The binder covers a largely hydrophobic surface on the gamma subunit of a bacterial 2-oxoacid:ferredoxin oxidoreductase. An exposed β-strand runs through this surface, with a helical patch on one side and a loop on the other.

Target sequence: MREEIIVAGFGGQGILFAGKLLTWAGLIEGKKVTCIPSYGAEMRGGTANCHVIISTEEISSPVVDNPTLLIVLNEQSLEKFLPRLRKGGTLVYNSSLIEKEITREDVEIFSVPANELAEELGHTLLANMIILGALAYYKKVVELESLIKCLPNLLVGKEKFIEPNTRALMRGYEFARDKG

Starting minibinder, 93 residues: DEEELYKFEFMFVAGPNGNYVIADPEVFRDDDDDDDNKYRFKVSVKRFSVKDFDDGDLDKRSKDEEVEDDDKTYDDPEEAKEAAIFYAFDKFK

Here is the predicted structure of the unmutated complex.
């Protein structure tokens, strides 16, 4: 398997944390991984992105030009990165902040109301974890358990956030499973 | 000037042995000469075993850092950034 992933959104949406969590989950599953946070000129204007590659085979370049999987949390990032999504690839997007009709017919598309689901948990800043939880159900790039297992190592000194992030991952996974 | 212009994390897993590298490329202005328009990079490397996945911060788990560079200067800080990424990827994978 090989997934070339771009995770993108506003800088305040925890994009780099989501990219790191994906990367570490792939690592503990014994896969080859690369992670480049905030690559390219796309960083200006308050947007953030992360290039993540997770593969069972050797990775020849850490840069993602044409992703197989695009995860976007806002409309600006959707507009910027959707044209780069590979034919036959997958889009997972935050429908709470993206009301635009997506016209690509050559890709698989999953919508997640990530902000609304995060608000149910009392933590609107957890939309990034909601969407990763849903991703774990839809695309099995990494297992939900692996994402959860990595949280303590990414939240050293912030241990009070381990449980809220865990709940958000689980909630996103449940949403995707129930929606089908 | 010793200030960091860019700092970012870059990591990958090397094969079935379960070892991995966290490489932290940094780009900075070269102040060895009077040329203020020259940039260099350095890469700080921390090596870990996947088996050592425990409750610590992986970025802070090891104090053993190797600092390397390509001994070159660049006119454009973005060029230095790209060079640092590929140096780290090729050298320490």
């Amino acid at each position: 398997m090989r997934e070339e992933i771009i995770v993108a959104g506003f800088g305040g949406q925890g994009i780099l944390f989501a990219g790191k969590l994906l990367t570490w989950a792939g690592l503990i599953e014994g896969k080859k991984v690369t992670c480049i946070p905030s690559y390219g000129a796309e960083m200006r204007g308050g947007t953030a992105n992360c290039h993540v590659i997770i593969s069972t085979e050797e990775i020849s370049s850490p840069v993602v030009d044409n992703p197989t999987l695009l995860i976007v949390l806002n409309e600006q990032s959707l507009e910027k990165f959707l044209p780069r999504l590979r034919k036959g690839g997958t889009l997972v997007y935050n429908s709470s902040l993206i009301e635009k009709e997506i016209t690509r017919e050559d890709v698989e598309i999953f919508s997640v109301p990530a902000n609304e689901l995060a608000e149910e948990l009392g933590h609107t800043l957890l939309a990034n974890m909601i969407i990763l939880g849903a991703l774990a159900y839809y695309k099995k790039v990494v297992e939900l358990e692996s994402l959860i297992k990595c949280l303590p190592n990414l939240l050293v000194g912030k241990e009070k956030f381990i449980e809220p992030n865990t709940r958000a991952l689980m909630r996103g996974y449940e949403f995707a499973r129930d929606k089908g | 000037d010793e200030e960091e212009l860019y700092k970012f994390e870059f990591m990958f897993v090397a094969g079935p042995n379960g070892n991995y590298v966290i490489a932290d490329p940094e780009v900075f202005r070269d102040d060895d000469d009077d040329d203020d328009n020259k940039y260099r990079f350095k890469v700080s490397v921390k090596r870990f075993s996947v088996k050592d996945f425990d409750d610590g911060d992986l970025d802070k788990r090891s104090k053993d850092e190797e600092v390397e560079d390509d001994d070159k200067t660049y006119d454009d800080p973005e060029e230095a950034k790209e060079a640092a990424i590929f140096y780290a990827f090729d050298k320490f994978k």

The binder's first strand pairs with the target strand through a backbone hydrogen bond from binder Met11 to target Cys35. Its second strand and first helix cover the patch around target Trp24 and Leu27, while its second helix meets the loop around target Pro62. Each trial changes the best binder so far, called the reference. All structures and outcomes are computed, and none is confirmed by experiment.

## Trial 1: Phe53Leu and Ile85Val

Binder Phe53, in the first helix, rests against target Ile28, Cys150 and Asn153, while binder Ile85, in the second, meets target Ile36. Combining Phe53Leu with Ile85Val appears detrimental to predicted binding, so the starting design remains the reference. The variant cannot be placed reliably. Both changes remove hydrophobic bulk, which may loosen the fit, but their effects are not separated.

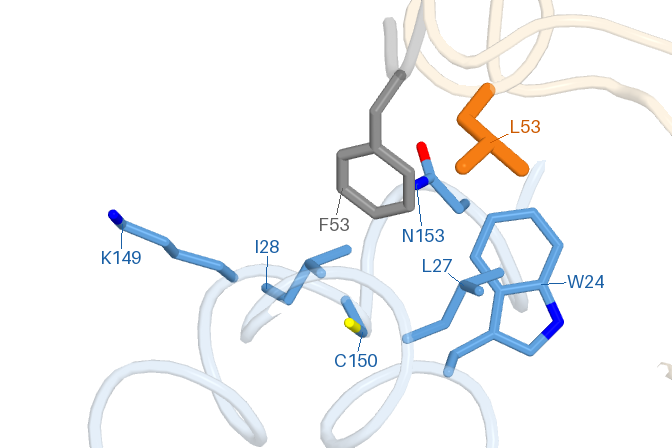
Phe53Leu near target Ile28, Cys150 and Asn153, with the old side chain gray, the new one orange and target residues blue. Dashes in these pictures mark polar contacts in a single prediction; the text follows the consensus of the predictions, so the two can differ.

## Trial 2: Tyr20Phe, Phe86Asp and Phe89Met

Binder Tyr20 lies against target Trp24 and Leu27. On the binder's second helix, Phe86 covers target Pro62 and Val63, and Phe89 spans target Thr34 and Ile59 through Pro62. Bottom line on Tyr20Phe, Phe86Asp and Phe89Met: poorer predicted binding. No dependable complex emerges. A carboxylate beside nonpolar loop residues is a plausible cost, though any of the changes could contribute.

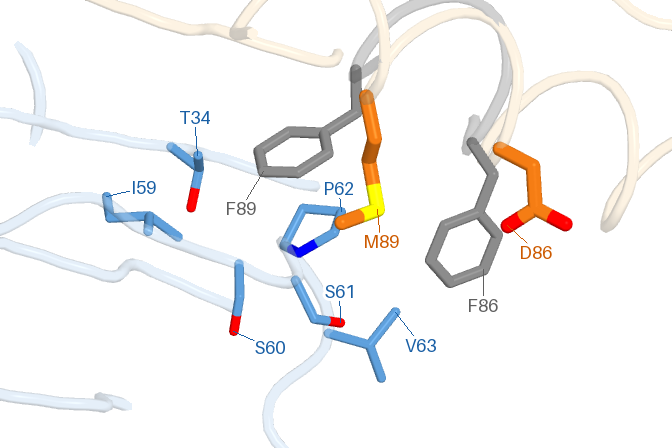
Phe89Met and Phe86Asp, laid onto the reference pose, beside target Thr34 and Ile59 through Val63.

## Trial 3: Phe12Trp, Leu58Gln and Phe89Glu

Binder Phe12 touches target Thr34, binder Leu58 reaches target Trp24 from a loop, and binder Phe89 lies along the target loop. Under Phe12Trp, Leu58Gln and Phe89Glu, predicted affinity moves downward. The new contacts are uncertain. Glutamine and glutamate may be too polar for these sites, or tryptophan too large.

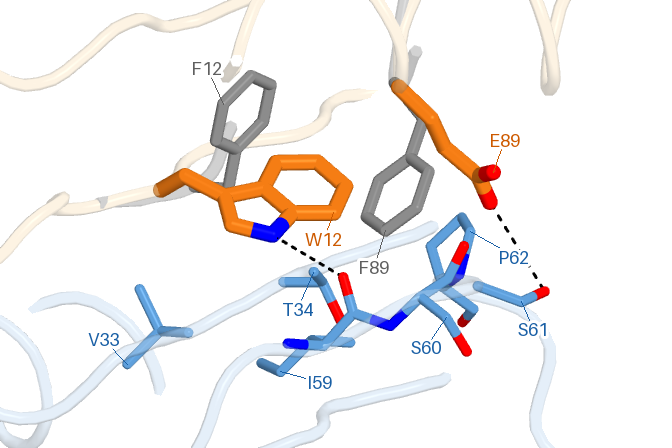
Phe89Glu and Phe12Trp with target Val33, Thr34 and Ile59 through Pro62.

## Trial 4: Phe8Asn and Lys93Tyr

Binder Phe8 only grazes target Pro37, and the binder's terminal Lys93 has no lasting partner. Phe8Asn with Lys93Tyr appears inconsequential for predicted binding, and neither is kept.

Tyr93 meets target Thr34 and Ile59 and hydrogen bonds to target Glu58 and the Ile59 backbone, while Asn8 makes no stable contact. The binder also shifts, parting its Met11 from target Thr23 and its Tyr20 from target Trp24, so gains and losses may cancel.

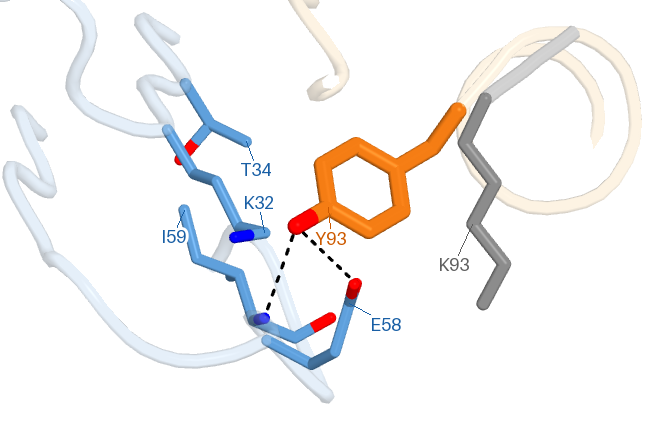
Lys93Tyr with target Lys32, Thr34, Glu58 and Ile59.

## Trial 5: Phe89Tyr and Lys93Arg

Binder Phe89 covers target Thr34 and the loop without hydrogen bonding, and binder Lys93 is unengaged. Bottom line on Phe89Tyr with Lys93Arg: greatly improved predicted binding. This variant becomes the reference.

Tyr89 keeps most of the ring's contacts, and both new residues hydrogen bond to the backbone of target Ile59, although binder Val13 loses touch with target Leu27. Satisfying the loop's backbone while retaining aromatic cover probably explains the gain, which belongs to the pair.

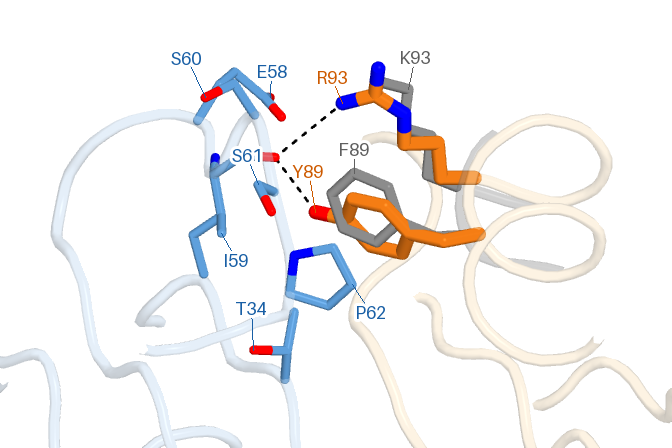
Phe89Tyr and Lys93Arg with target Thr34 and Glu58 through Pro62.

## Trial 6: Arg93Leu

Binder Arg93 hydrogen bonds to the backbone of target Ile59. Under Arg93Leu, computed affinity falls sharply, and the binder's placement becomes uncertain. A leucine side chain cannot donate a hydrogen bond, so this single change suggests that the polar link to the loop matters.

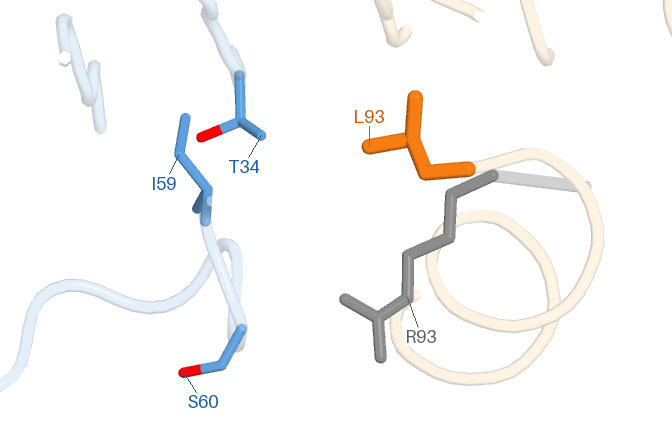
Arg93Leu with target Thr34, Ile59 and Ser60.

## Trial 7: Met11Gly

Binder Met11 pairs with target Cys35 and lays its side chain against target Thr23 and Trp24. Met11Gly appears severely detrimental to predicted binding. No trustworthy arrangement is found. Glycine removes the hydrophobic side chain and makes the backbone more flexible, which probably undermines both packing and strand pairing.

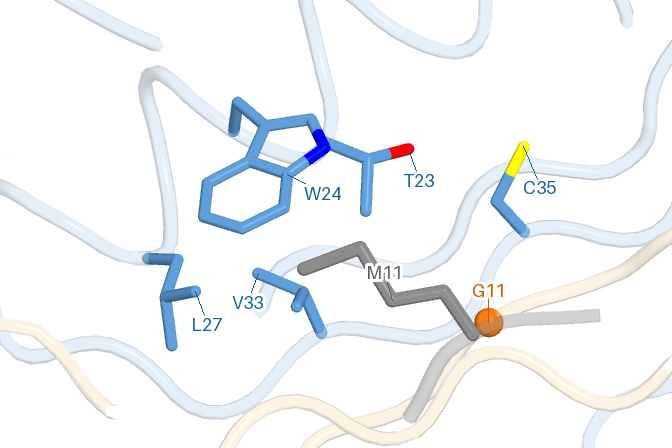
Met11Gly with target Thr23, Trp24 and Cys35.

## Trial 8: Phe10Ile, Phe53Leu and Lys81Tyr

Binder Phe10 contacts target Cys35, Ile36 and Pro62. Binder Phe53 sits among target Trp24, Ile28, Cys150 and Asn153, and binder Lys81 brushes target Ser38. Bottom line on Phe10Ile, Phe53Leu and Lys81Tyr: predicted binding essentially unaffected, so the reference stands.

Ile10 retains only target Ile36, and Leu53 only target Trp24 and Asn153. However, Tyr81 reaches target Tyr39, binder Glu2 forms a salt bridge with target Arg44, and binder Leu5 pairs with target Gly40. These additions may offset the lost aromatic contacts.

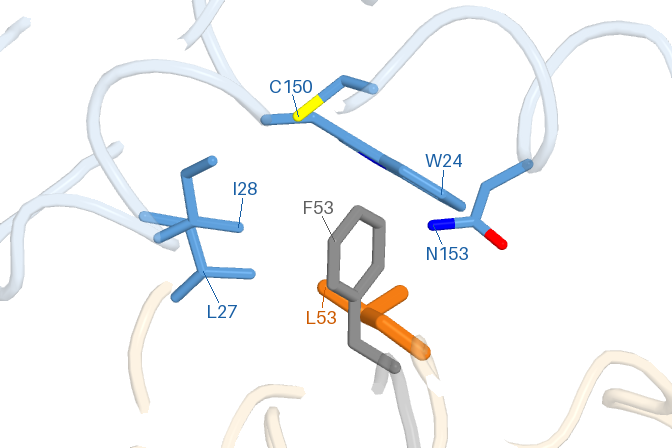
Phe53Leu with target Trp24, Ile28, Cys150 and Asn153.

## Trial 9: Glu9Asp

Binder Glu9, on the first strand, forms a salt bridge with target Lys20. Under Glu9Asp, modelled affinity hardly moves, and glutamate stays. The shorter aspartate only skims target Lys20, Cys35 and Pro37. A close salt bridge thus seems dispensable, perhaps because a nearby negative charge suffices.

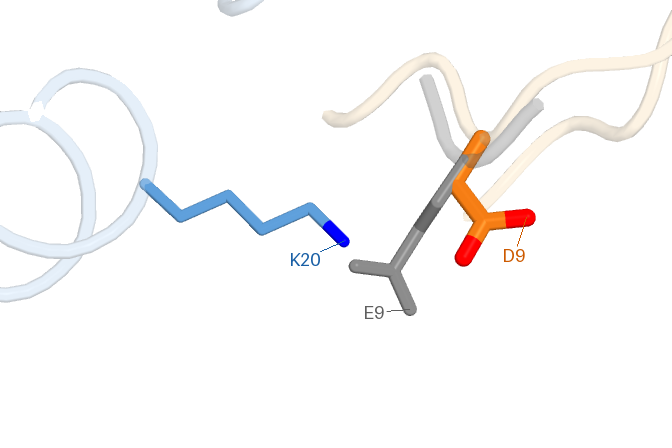
Glu9Asp beside target Lys20.

## Trial 10: Phe12Ala

Binder Phe12 lies over Thr34 of the target strand. Phe12Ala appears highly detrimental to predicted binding, leaving no reliable bound structure. So modest a contact does not readily explain so large a loss. The ring may also brace the binder's own fold.

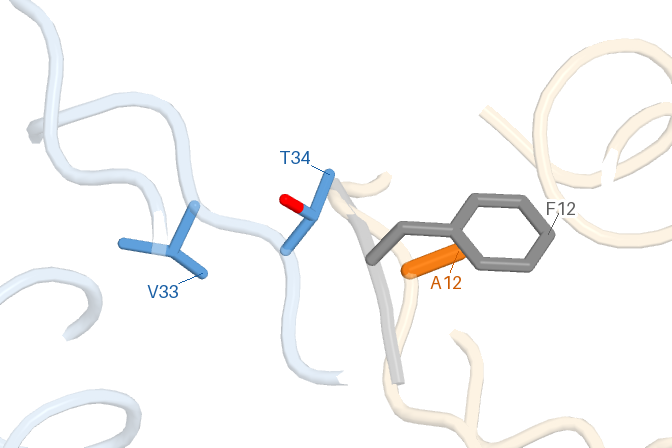
Phe12Ala with target Val33 and Thr34.

## Trial 11: Glu9Gln and Gly56Ile

Binder Glu9 pairs with target Lys20, and binder Gly56, in a loop, lightly touches target Asn153. Bottom line on Glu9Gln with Gly56Ile: much poorer predicted binding. The new contacts cannot be assigned. Glutamine removes the charge that aspartate preserved, but a branched residue replacing glycine could equally strain the loop.

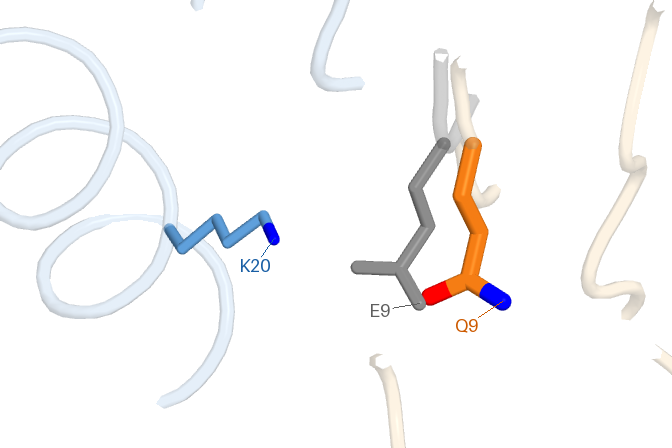
Glu9Gln beside target Lys20.

## Trial 12: Glu9Tyr, Tyr20Met and Glu82Asp

Binder Glu9 engages target Lys20, binder Tyr20 covers target Trp24 and Leu27, and binder Glu82 has no regular target contact. Under Glu9Tyr, Tyr20Met and Glu82Asp, predicted affinity drops steeply, with no convincing placement. Losing the charge at position 9 again accompanies a large decline, but the other changes, especially the lost ring at position 20, could also be responsible.

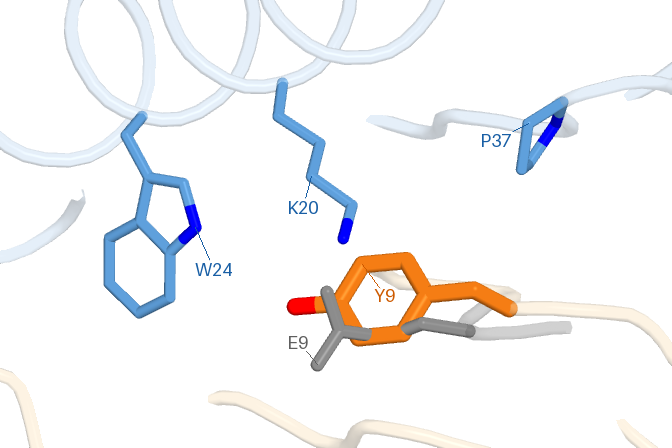
Glu9Tyr with target Lys20, Trp24 and Pro37.

## Trial 13: Phe10Trp, Tyr20Ile and Tyr89His

Binder Phe10 meets target Cys35, Ile36 and Pro62, binder Tyr20 meets target Trp24 and Leu27, and binder Tyr89 spans target Thr34 and the loop. Together, Phe10Trp, Tyr20Ile and Tyr89His appear strongly detrimental to computed binding.

Trp10 and Ile20 keep the same partners. His89 loses target Thr34 but hydrogen bonds to the backbone of target Ile59 and Ser60, and binder Pro16 gains target Gly30. These contacts leave the decline largely unexplained.

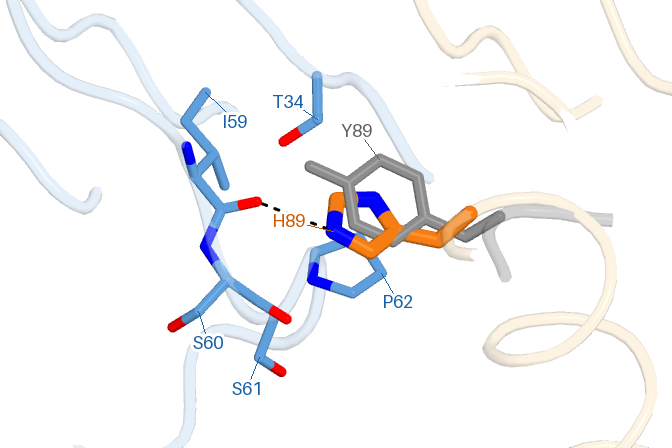
Tyr89His with target Thr34 and Ile59 through Pro62.

## Trial 14: Val13Ser

Binder Val13 touches target Lys32 and Val33 and pairs backbone to backbone with the latter. Bottom line on Val13Ser: improved predicted binding, giving a new reference.

Serine keeps the pairing and the Lys32 contact, and its hydroxyl also bonds to the backbone of target Val33. The backbone of binder Gly15 gains a hydrogen bond to target Lys32. A small polar residue seems to fasten this end of the paired strands better.

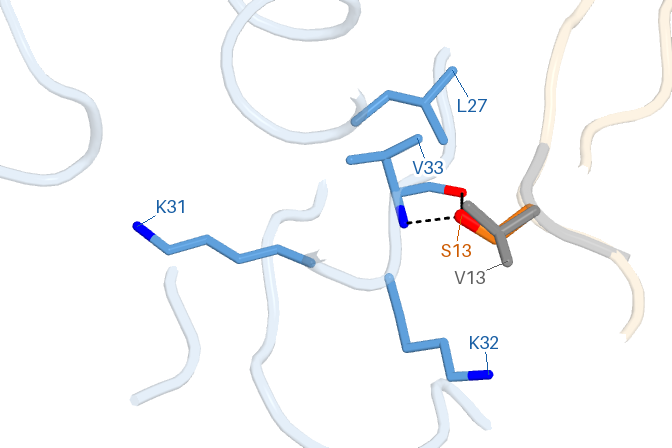
Val13Ser with target Leu27, Lys31, Lys32 and Val33.

## Trial 15: Phe12Asn

Binder Phe12 still covers target Thr34. Under Phe12Asn, expected affinity moves far downward, and the complex is poorly defined. A polar side chain fares as badly as alanine, suggesting that this position needs hydrophobic bulk.

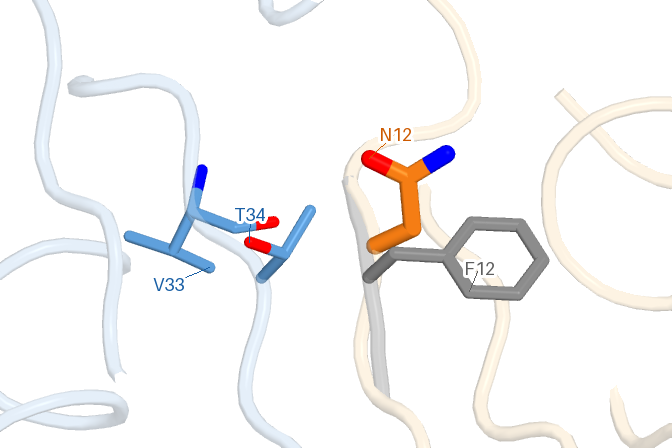
Phe12Asn with target Val33 and Thr34.

## Trial 16: Phe8Tyr and Met11Asn

In this reference, binder Phe8 touches target Tyr39 and bonds to it through its own backbone, while binder Met11 contacts target Thr23, Trp24 and Leu27. Phe8Tyr with Met11Asn appears detrimental to predicted binding.

Tyr8 meets target Pro37 instead, and Asn11 keeps only the backbone bond to target Cys35. Contacts form elsewhere with target Cys35, Ser38 and Tyr39, but binder Arg93 loses a salt bridge to target Glu58. Lost hydrophobic cover at position 11 is a likely cause, consistent with the glycine result, though not isolated here.

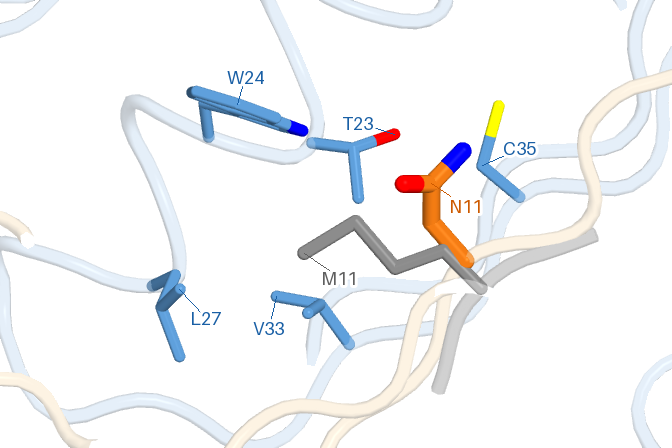
Met11Asn with target Thr23, Trp24, Leu27 and Cys35.

## Trial 17: Met11Ile, Arg29Leu and Asp54Glu

Binder Met11 lies against target Thr23, Trp24 and Leu27. Binder Arg29 has no persistent target contact, and binder Asp54 grazes target Lys149 and Asn153. Bottom line on Met11Ile, Arg29Leu and Asp54Glu: improved predicted binding, and all are carried forward.

Ile11 keeps target Trp24 and the backbone bond to target Cys35, while Leu29 and Glu54 do not engage the target. Binder Phe8 loses target Tyr39, and binder Arg93 its salt bridge, so contacts do not explain the gain. Isoleucine's preference for β-strands may help, but no single change can be credited.

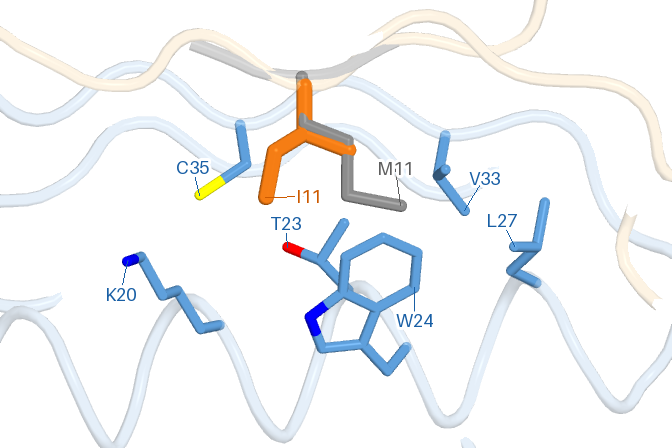
Met11Ile with target Thr23, Trp24, Leu27 and Cys35.

## The resulting design

The overall best is the design from trial 17, predicted to bind far better than the start and with a confidently modelled interface. It carries Met11Ile, Val13Ser, Arg29Leu, Asp54Glu, Phe89Tyr and Lys93Arg.

Final sequence: DEEELYKFEFIFSAGPNGNYVIADPEVFLDDDDDDDNKYRFKVSVKRFSVKDFEDGDLDKRSKDEEVEDDDKTYDDPEEAKEAAIFYAYDKFR

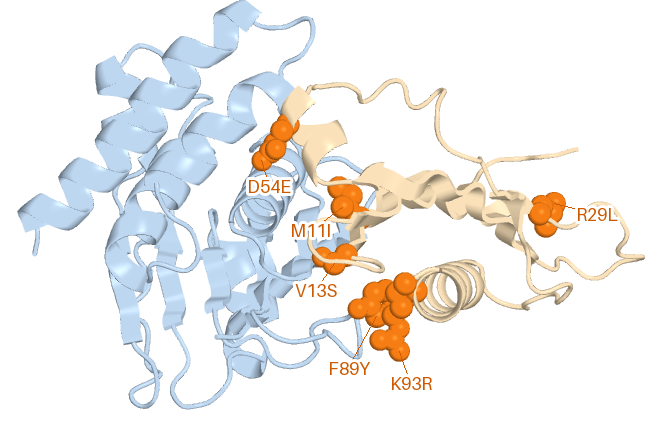
The whole final complex, with the target pale blue, the binder pale orange and side chains that differ from the start as orange spheres.

## What this target wants from a binder

The predictions favor a binder strand paired with target Val33 and Cys35. Along that strand they favor a hydrophobic residue at position 11 facing target Trp24, phenylalanine at 12 over target Thr34, and serine at 13 bonding to the target backbone. Either acidic residue serves at position 9, near target Lys20.

At the target loop, the favored pair is binder Tyr89 and Arg93, both hydrogen bonded to the backbone of target Ile59. Binder Phe10, Ile85 and Phe86 cover target Ile36, Pro62 and Val63, while binder Tyr20, Val50 and Phe53 cover the helical patch, although none of these covering residues is tested alone.

The predictions most clearly disfavor glycine at binder position 11, a small or polar residue at 12, and leucine at 93. With less certainty, because the changes come in groups, they also argue against a polar residue at 11, losing the charge at 9, and placing acids at 86 or 89 against the target loop.